The target was a beta-microseminoprotein-like protein from Comatulida, possibly a single domain of it. Its binding site combined strands and loops, with an acidic turn among aromatic and aliphatic side chains.

Target sequence: MQPLIHIFFLLSVAEFTTSSNCWFSKGPCVNGKKEYRVGGRWRVRYDDHCEDCTCVKSGFACCPIPYPVDIPKSCAAIFDDKKCKYHVVRRDKPCIPCSRPVSYIG

Starting antibody Fv: VH: EVQLVESGGVVVQPGGSLRLSCAASGFTVSLYRMSWVRQAPGKGLEWVSLIGLVAPVIYYADSVKGRFTISRDNSKNSLYLQMSSLRAEDTALYYCASSNFKPGGKPNYGMAVWGKGTTVTVSS VL: DIQMTQSPSSLSASVGDRVTITCQASQVISNKLNWYQQKPGKAPKLLIYDATNLQTGVPSRFSGSGSGTDFTFTISSLQPEDIATYYCQQSDKKPFTFGPGTKVDIK

Co-folded model of the target and the binder:
């Protein structure tokens, strides 16, 4: 098993128990018609955000991808729904990344 | 205590412009999907506009497209509705509302927090 | 756009009665159907979200069911404080749309 998968599982559990925006659903691990076993993972896409879900023994947990907060007024966030990523860019030149530090929650 | 407070509703002439404000307290407005909903006197509810999370995906009802602009100012924790080319049928009580992006629960668009509304009257 | 209808437009019932309101969508939607209560002079209050889920703090006498185009809202035992207008609202496709409302009164 890859170390990254193990770290992700622990972080999801910690965020769920400590005040993250994760949520939990009891019962079978499904995404539409597709069923998952314990340890299975899938992504849910919304038009303005994405969530990563993991199957556990009693159901599944979903956590939002990291999203930016406290964005400088000279910058804006653009959501890439194909890559499930936020790009924080200059408002006046959106092809250029924001030059100021940006805080993320997630 | 979570609260939404609308302001800026007045009497305006047809063709006029107006900006409504909605101040949020007890939560961070950029972390929630926010809507404007209106109700004409003696009528039902009509959804007007939605602004999504931090990377704003914006939607409008067909009746207001091109005339209304929703926006958010995170430094003031406030939502706005800029209205232009106002018509008599825009006369209504305008509510702002927040949908849970759901601390501890599945995301949904149910509007769980509402302000008391601000009245816009478009009259000649 | 998805048009929503509600039936009946108004009703009167006695305290303790079971009250049922139906909501129909003009096309098939997912379970993204919400129910709101609005008392005179007040903002709407969310009761049921995603067809069947009771909002936090809402009494258990309120319930919802249905799928596709047909949705039902039920008050299992009508109370005097339930006098209000009830709206369904689909949130499956933008623009979101409300039903015309159902006024509930006590006999």
């Amino acid at each position: 098993m890859q170390p990254l998968i193990h770290i992700f599982f622990l972080l999801s559990v910690a965020e769920f128990t400590t005040s993250s925006n994760c949520w939990f659903s009891k019962g079978p691990c499904v995404n539409g018609k597709k069923e998952y076993r314990v340890g299975g993972r899938w992504r849910v896409r919304y038009d303005d955000h994405c969530e990563d879900c993991t199957c556990v023994k009693s159901g599944f947990a979903c956590c939002p991808i990291p999203y930016p907060v406290d964005i400088p007024k000279s910058c804006a966030a653009i959501f890439d729904d194909k890559k499930c990523k936020y790009h924080v860019v200059r408002r006046d030149k959106p092809c250029i990344p924001c030059s100021r530090p940006v805080s993320y929650i997630g | 205590e979570v609260q939404l407070v609308e302001s800026g509703g007045v009497v305006v002439q047809p063709g006029g412009s107006l900006r409504l404000s909605c101040a949020a307290s007890g939560f961070t407005v950029s972390l929630y999907r926010m809507s404007w909903v209106r109700q004409a006197p003696g009528k039902g509810l009509e959804w007007v506009s939605l602004i999504g999370l931090v990377a704003p995906v914006i939607y409008y009802a067909d009746s207001v497209k091109g005339r209304f602009t929703i926006s958010r100012d995170n430094s003031k924790n406030s939502l706005y509705l800029q209205m232009s080319s106002l018509r008599a049928e825009d006369t209504a009580l305008y509510y702002c509302a927040s949908s849970n992006f759901k601390p501890g629960g599945k995301p949904n668009y149910g509007m769980a927090v509402w302000g008391k509304g601000t009245t816009v009257t478009v009259s000649s | 756009d998805i048009q929503m209808t509600q039936s009946p437009s108004s009703l009167s019932a006695s305290v303790g009665d079971r009250v049922t309101i139906t909501c129909q969508a003009s096309q098939v939607i997912s379970n993204k159907l919400n129910w709101y209560q609005q008392k005179p002079g007040k903002a709407p209050k969310l009761l049921i979200y995603d067809a069947t889920n009771l909002q936090t703090g809402v009494p258990s006498r309120f319930s919802g069911s249905g799928s596709g185009t047909d949705f039902t809202f039920t008050i299992s035992s009508l109370q005097p404080e339930d006098i209000a207008t009830y709206y369904c609202q689909q949130s499956d496709k933008k623009p979101f749309t409300f039903g015309p409302g159902t006024k509930v009164d006590i006999k």

Numbering ran sequentially along each chain. All structures and binding effects were computed, and none was tested experimentally.

Initially, heavy-chain Arg33, Leu53, Val57 and Tyr59 and light-chain Lys94 surrounded target Asp47 and Asp48. Heavy-chain Leu31 and Val54 met target Tyr67, while CDR-H3 reached target Trp23 and Tyr46. Each variant was compared with the template, the best design up to that point.

Heavy-chain Ala55Asn with Gly105Met was predicted to bind about as well as the starting template, which was kept. In CDR-H2, Asn55 gave up alanine's marginal contact with target Ala77, Ile78 and Phe79. In CDR-H3, Met105 only grazed target Trp23, much as glycine had.

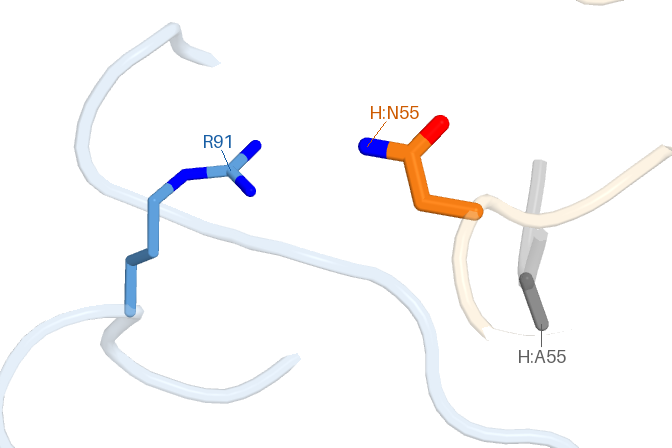
Heavy-chain Ala55Asn near target Arg91, with the old binder overlaid on the new pose, the old side chain gray, the new orange and target residues blue. Dashes in these pictures mark polar contacts in a single prediction; the description keeps to bonds found in a majority of the models.

Heavy-chain Pro56Asp with Pro103Arg raised predicted affinity and became the template. Both prolines had been peripheral. Asp56 lay against target Ile78, while Arg103 extended along target Pro64, Tyr67 and Ile105 and hydrogen-bonded to the backbone of target Ile65, Ile105 and Gly106. Arginine's reach and donor groups plausibly helped, although neither change was tested alone.

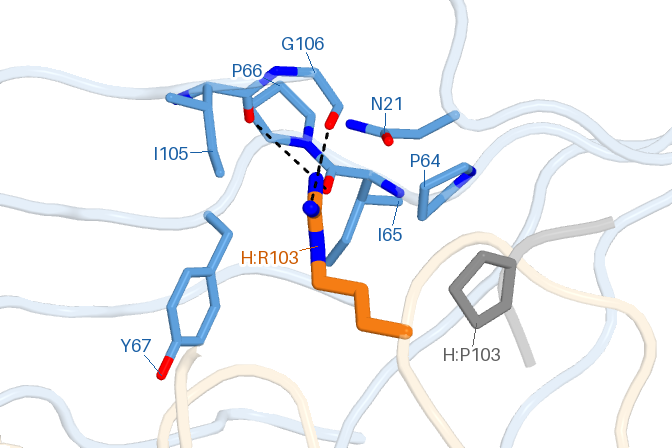
Heavy-chain Pro103Arg near target Pro64, Tyr67 and Ile105, with the old binder overlaid on the new pose.

Modelling indicated that heavy-chain Ser30Pro with Val54Phe greatly weakened the interface, leaving no reliable bound structure. Ser30 in CDR-H1 had made a backbone hydrogen bond to target Tyr67, and Val54 had rested on target Tyr86. Proline could have distorted the loop, or phenylalanine could have crowded the site.

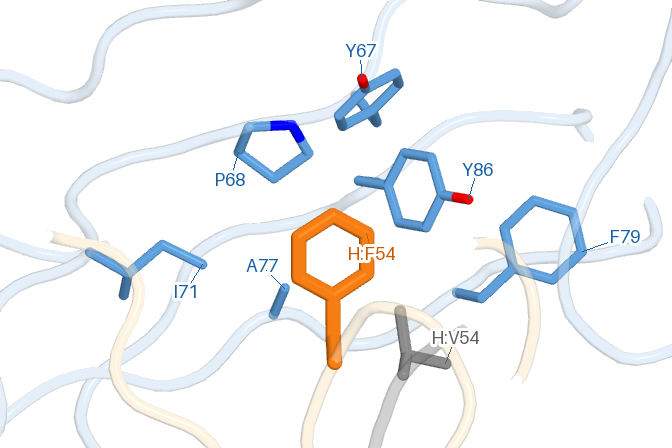
Heavy-chain Val54Phe near target Tyr67, Pro68 and Tyr86.

The variant containing heavy-chain Pro107Ile had essentially unchanged predicted affinity and was not adopted. Packing at this CDR-H3 position moved from target Trp23 to Tyr46, and heavy-chain Phe101 lost contact with target His49. The nonpolar contacts were apparently exchanged without net gain.

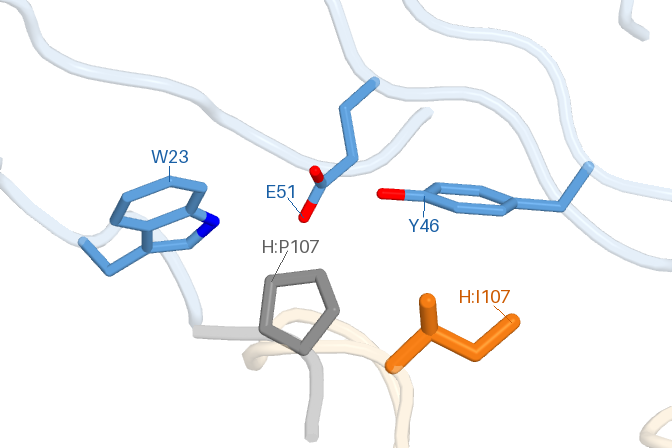
Heavy-chain Pro107Ile near target Trp23, Tyr46 and Glu51.

Relative to the template, heavy-chain Ser30Lys was expected to bind far worse. No dependable complex emerged to show what replaced serine's backbone hydrogen bond to target Tyr67. A flexible, charged side chain may have been unsuitable here, but the contacts did not establish a cause.

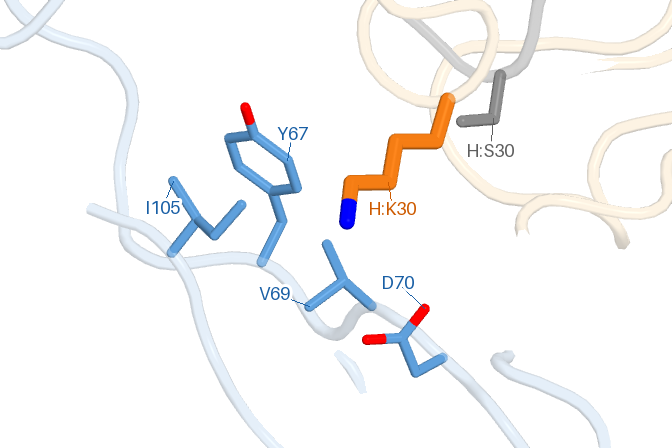
Heavy-chain Ser30Lys near target Tyr67, Val69 and Asp70.

Heavy-chain Leu53Thr rendered the binder much less potent in the predictions, and its placement became uncertain. Leu53 in CDR-H2 had packed against target Asp48 and His49 and formed backbone hydrogen bonds to target Asp48 and Tyr67. The shorter, polar, beta-branched threonine probably could not reproduce that fit.

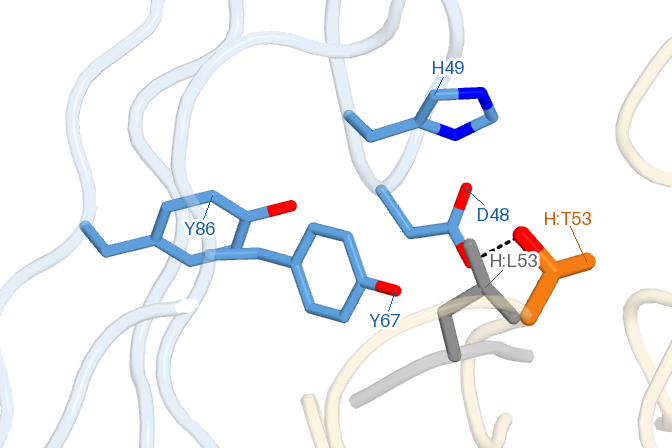
Heavy-chain Leu53Thr near target Asp48, His49 and Tyr67.

Heavy-chain Gly52Ala with Tyr59Phe severely weakened the modelled interface, and no credible binding mode remained. Gly52 had sat at the edge of target Asp48, while Tyr59 had packed against and hydrogen-bonded to target Asp47. The added methyl group and the missing hydroxyl could not be assessed separately.

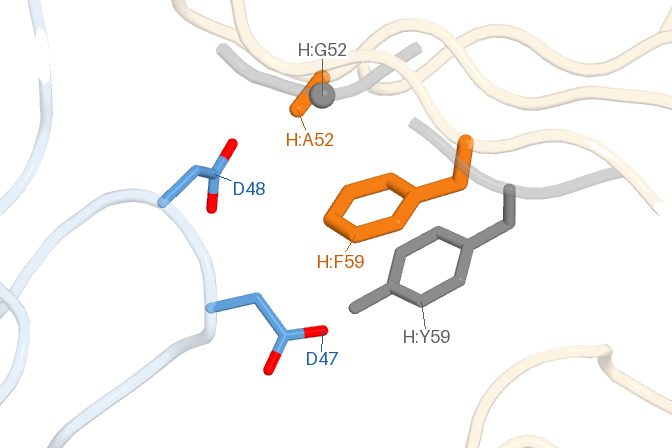
Heavy-chain Tyr59Phe and Gly52Ala near target Asp47 and Asp48.

The variant containing heavy-chain Phe101Arg was predicted to bind more loosely. The CDR-H3 phenylalanine had lain against target Tyr46 and His49, whereas arginine only brushed His49. The binder shifted, and heavy-chain Leu31 and Leu53 lost packing despite gains elsewhere, suggesting that the ring helped seat the neighbouring loops.

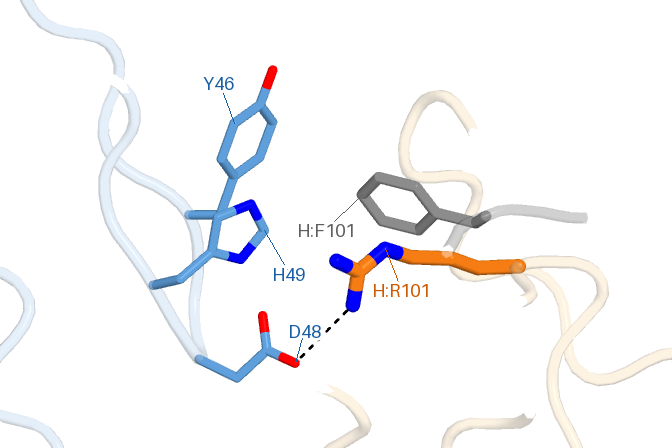
Heavy-chain Phe101Arg near target Tyr46, Asp48 and His49.

Heavy-chain Arg33Lys was expected to bind far worse than the template and yielded no trustworthy complex. Arg33 in CDR-H1 had formed salt bridges with target Asp47 and Asp48. Since lysine retained the charge, the reach and hydrogen-bonding geometry of the guanidinium group probably mattered.

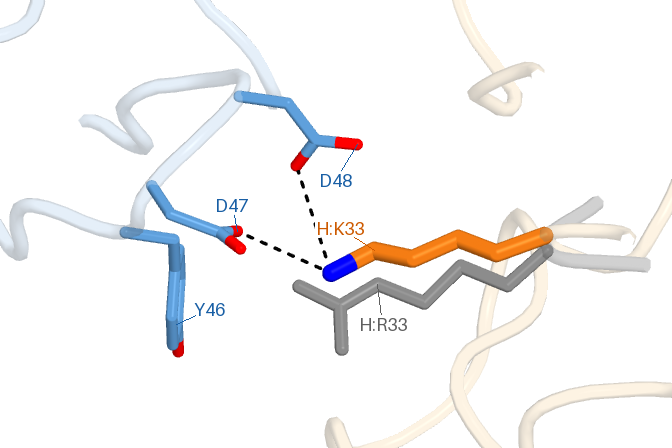
Heavy-chain Arg33Lys near target Asp47 and Asp48.

Heavy-chain Ser30Tyr increased predicted potency and was carried forward. The backbone hydrogen bond to target Tyr67 gave way to packing against target Val69. A broad aromatic ring apparently suited this nonpolar loop surface better than serine or lysine.

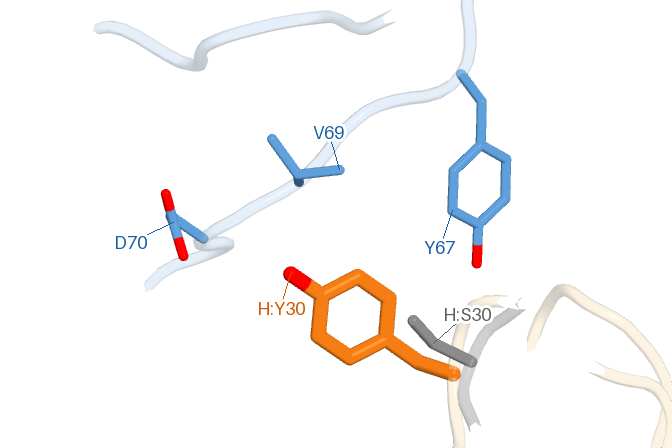
Heavy-chain Ser30Tyr near target Tyr67, Val69 and Asp70.

Modelling indicated that heavy-chain Gly105Arg, Lys106Arg and Pro107Tyr together left interface strength about the same, so the template stood. Arg105 remained peripheral, and Arg106 lost most of lysine's packing against target Trp23. Tyr107 kept proline's contact with target Tyr46 but not those with Trp23 and Glu51. Added contacts from heavy-chain Arg103 may have compensated.

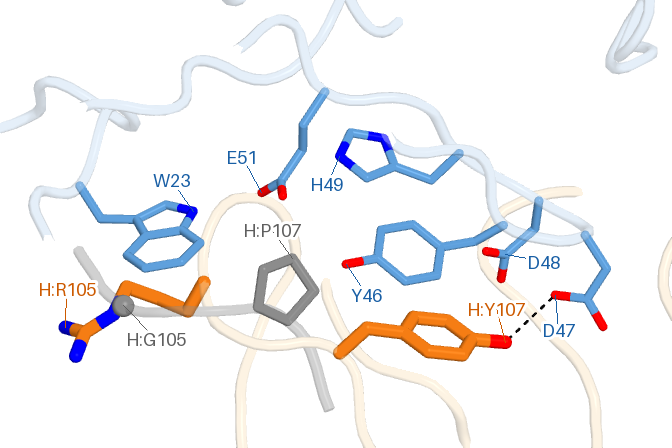
Heavy-chain Pro107Tyr and Gly105Arg near target Trp23, Tyr46 and Glu51.

The variant containing heavy-chain Arg33Leu, Leu53Trp and Gly104Met was predicted to bind much more loosely. Leu33 could not form the salt bridge to target Asp48, and Met104 lost glycine's light contact with target Asn21, Cys22 and Trp23. Trp53 gained packing against target Pro64 and a hydrogen bond to target His49, but the binder shifted and heavy-chain Tyr59 left target Asp47. Disruption around the acidic turn probably outweighed those gains.

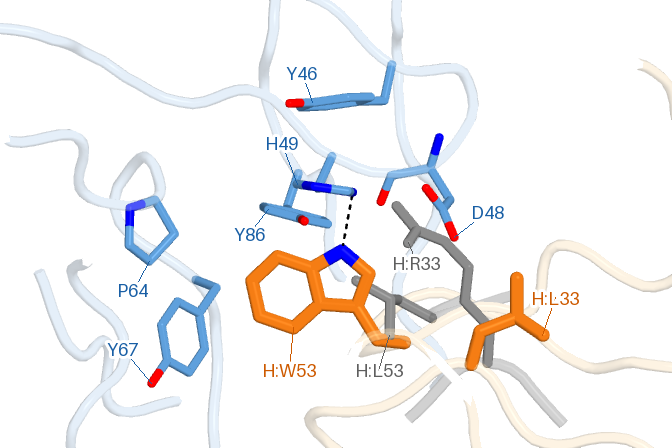
Heavy-chain Leu53Trp and Arg33Leu near target Asp48, His49 and Pro64.

Relative to the template, heavy-chain Leu31Ile with Pro107Gly was expected to bind worse. Ile31 preserved the packing against target Tyr67. Gly107 merely skimmed target Tyr46, where proline had covered Trp23, Tyr46 and Glu51, making that missing side chain the likelier, though unproven, cause.

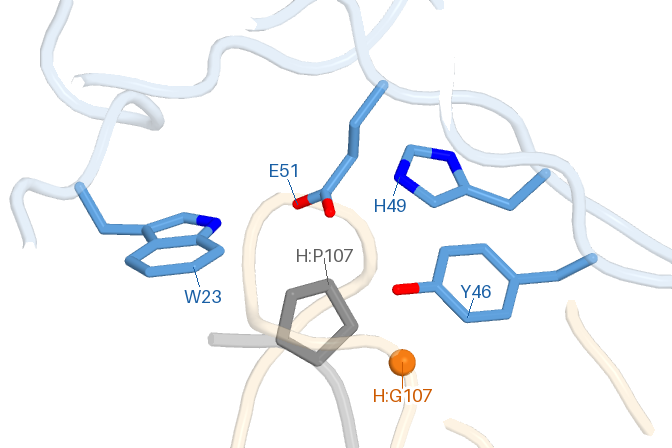
Heavy-chain Pro107Gly near target Trp23, Tyr46 and Glu51.

Heavy-chain Tyr32Ala, Gly105Arg and Pro107Tyr rendered the binder more potent in the predictions and formed the next template. Position 32 had no stable target contact before or after, and position 105 stayed marginal. Tyr107 left target Trp23 but packed against Tyr46, His49 and Glu51 and hydrogen-bonded to His49, while heavy-chain Tyr30 gained target Pro68 and Ile71. Because Arg105 and Tyr107 had earlier been part of a neutral variant, the benefit appeared to depend on Ala32, the retained Lys106, or both.

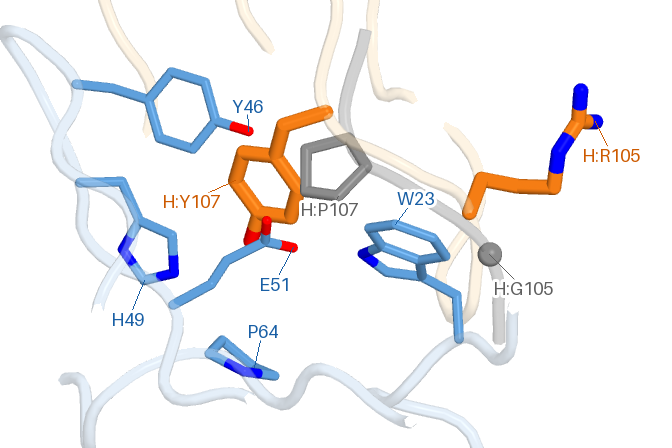
Heavy-chain Pro107Tyr and Gly105Arg near target Trp23, Tyr46, His49 and Glu51.

Heavy-chain Tyr59Met with Tyr109Phe strengthened the modelled interface and was adopted. Met59 still packed against target Asp47, without the hydrogen bond, and Phe109 moved from the fringe of the target aspartates onto target Tyr46. Heavy-chain Val57 gained target Phe79, and heavy-chain Phe101 gained target Pro64 and Tyr67. This nonpolar packing apparently outweighed polar losses that included the salt bridge from light-chain Lys94 to target Asp47.

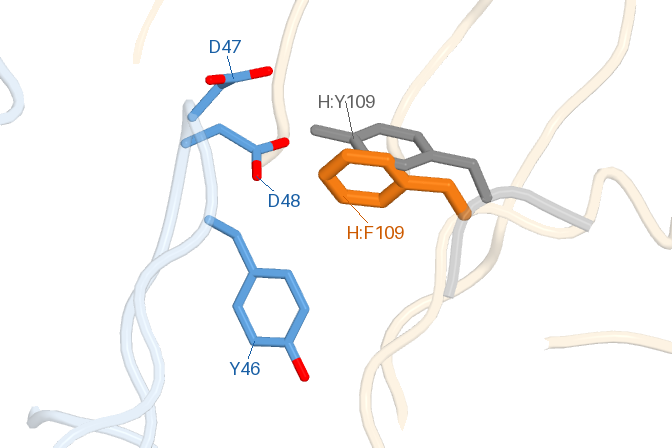
Heavy-chain Tyr109Phe near target Tyr46, Asp47 and Asp48.

The variant containing heavy-chain Phe101Leu and Gly104Trp had lower predicted affinity. Leu101 lost the ring's contacts with target Pro64 and Tyr67. Trp104 made only glancing contacts in place of glycine's backbone hydrogen bond to target Asn21, and light-chain Lys32 lost target Tyr46. Either change could have loosened CDR-H3.

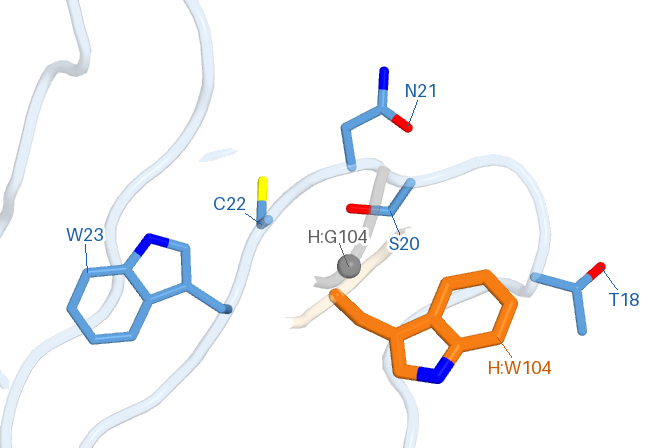
Heavy-chain Gly104Trp near target Ser20, Asn21, Cys22 and Trp23.

Heavy-chain Tyr30Thr was expected to bind far worse than the template. Tyrosine had hydrogen-bonded to the backbone of target Pro68 and packed against target Ile71. Threonine, presumably too short, made no lasting contact, and heavy-chain Val57 also lost target Phe79.

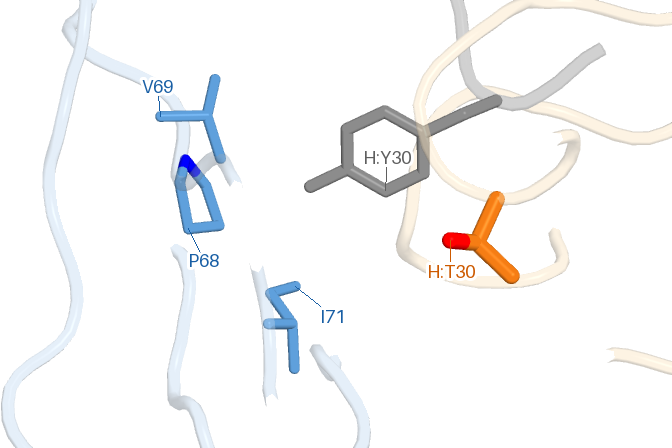
Heavy-chain Tyr30Thr near target Pro68, Val69 and Ile71.

Heavy-chain Tyr30Thr with Tyr107Asn sharply reduced predicted potency, and the complex could not be modelled reliably. Besides removing the ring beside target Pro68 and Ile71, it replaced one that had packed against target Tyr46, Asp48 and His49 and hydrogen-bonded to Asp48. Since Tyr30Thr alone was already damaging, the effect of Asn107 remained unresolved.

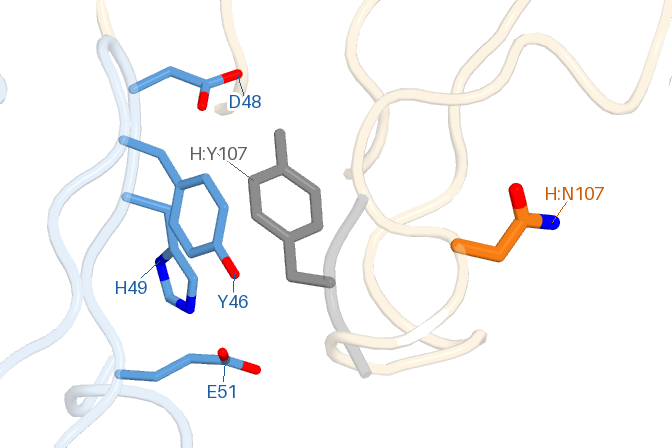
Heavy-chain Tyr107Asn near target Tyr46, Asp48 and His49, with the variant overlaid on the earlier pose.

The best design carried heavy-chain Ser30Tyr, Tyr32Ala, Pro56Asp, Tyr59Met, Pro103Arg, Gly105Arg, Pro107Tyr and Tyr109Phe. It was predicted to bind far better than the starting antibody, with a confidently modelled interface.

Final Fv: VH: EVQLVESGGVVVQPGGSLRLSCAASGFTVYLARMSWVRQAPGKGLEWVSLIGLVADVIMYADSVKGRFTISRDNSKNSLYLQMSSLRAEDTALYYCASSNFKRGRKYNFGMAVWGKGTTVTVSS VL: DIQMTQSPSSLSASVGDRVTITCQASQVISNKLNWYQQKPGKAPKLLIYDATNLQTGVPSRFSGSGSGTDFTFTISSLQPEDIATYYCQQSDKKPFTFGPGTKVDIK

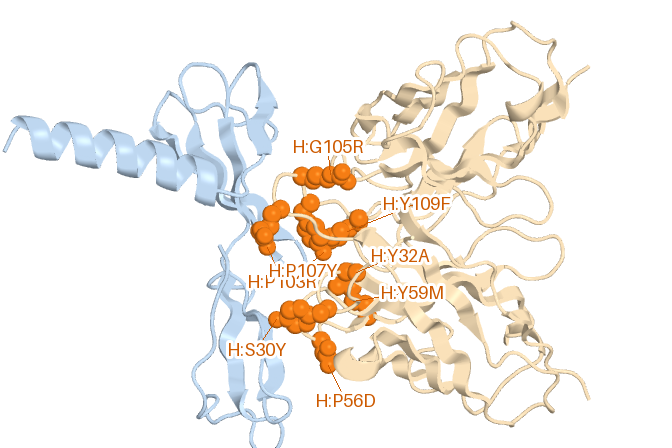
The final complex, with the target pale blue, the binder pale orange and side chains differing from the start as orange spheres.

Overall, the predictions favored aromatic and aliphatic packing on both sides of the target's acidic turn. Single changes supported heavy-chain Tyr30 beside target Pro68 and Ile71, Leu53 against target Asp48 and His49, and Phe101, which finally met target Pro64 and Tyr67. They also favored heavy-chain Arg33 over lysine, although its salt bridges were not among the final contacts.

Support for other positions came mainly from combined changes or the final structure. Nonpolar heavy-chain Leu31, Val54, Ala55 and Val57 covered the surface formed by target Tyr67, Phe79 and Tyr86, and heavy-chain Met59 met target Asp47. Aromatic heavy-chain Tyr107 and Phe109 joined light-chain Lys32 at target Tyr46. Long, basic heavy-chain Arg103 and Lys106 reached target Asn21 and Trp23 respectively, with the backbone of heavy-chain Gly104 also bonding to Asn21.

The predictions disfavored threonine or lysine at heavy-chain position 30, threonine at 53 and arginine at 101. Less certainly, they argued against adding bulk at heavy-chain positions 52, 54 and 104 or removing the side chain at 107.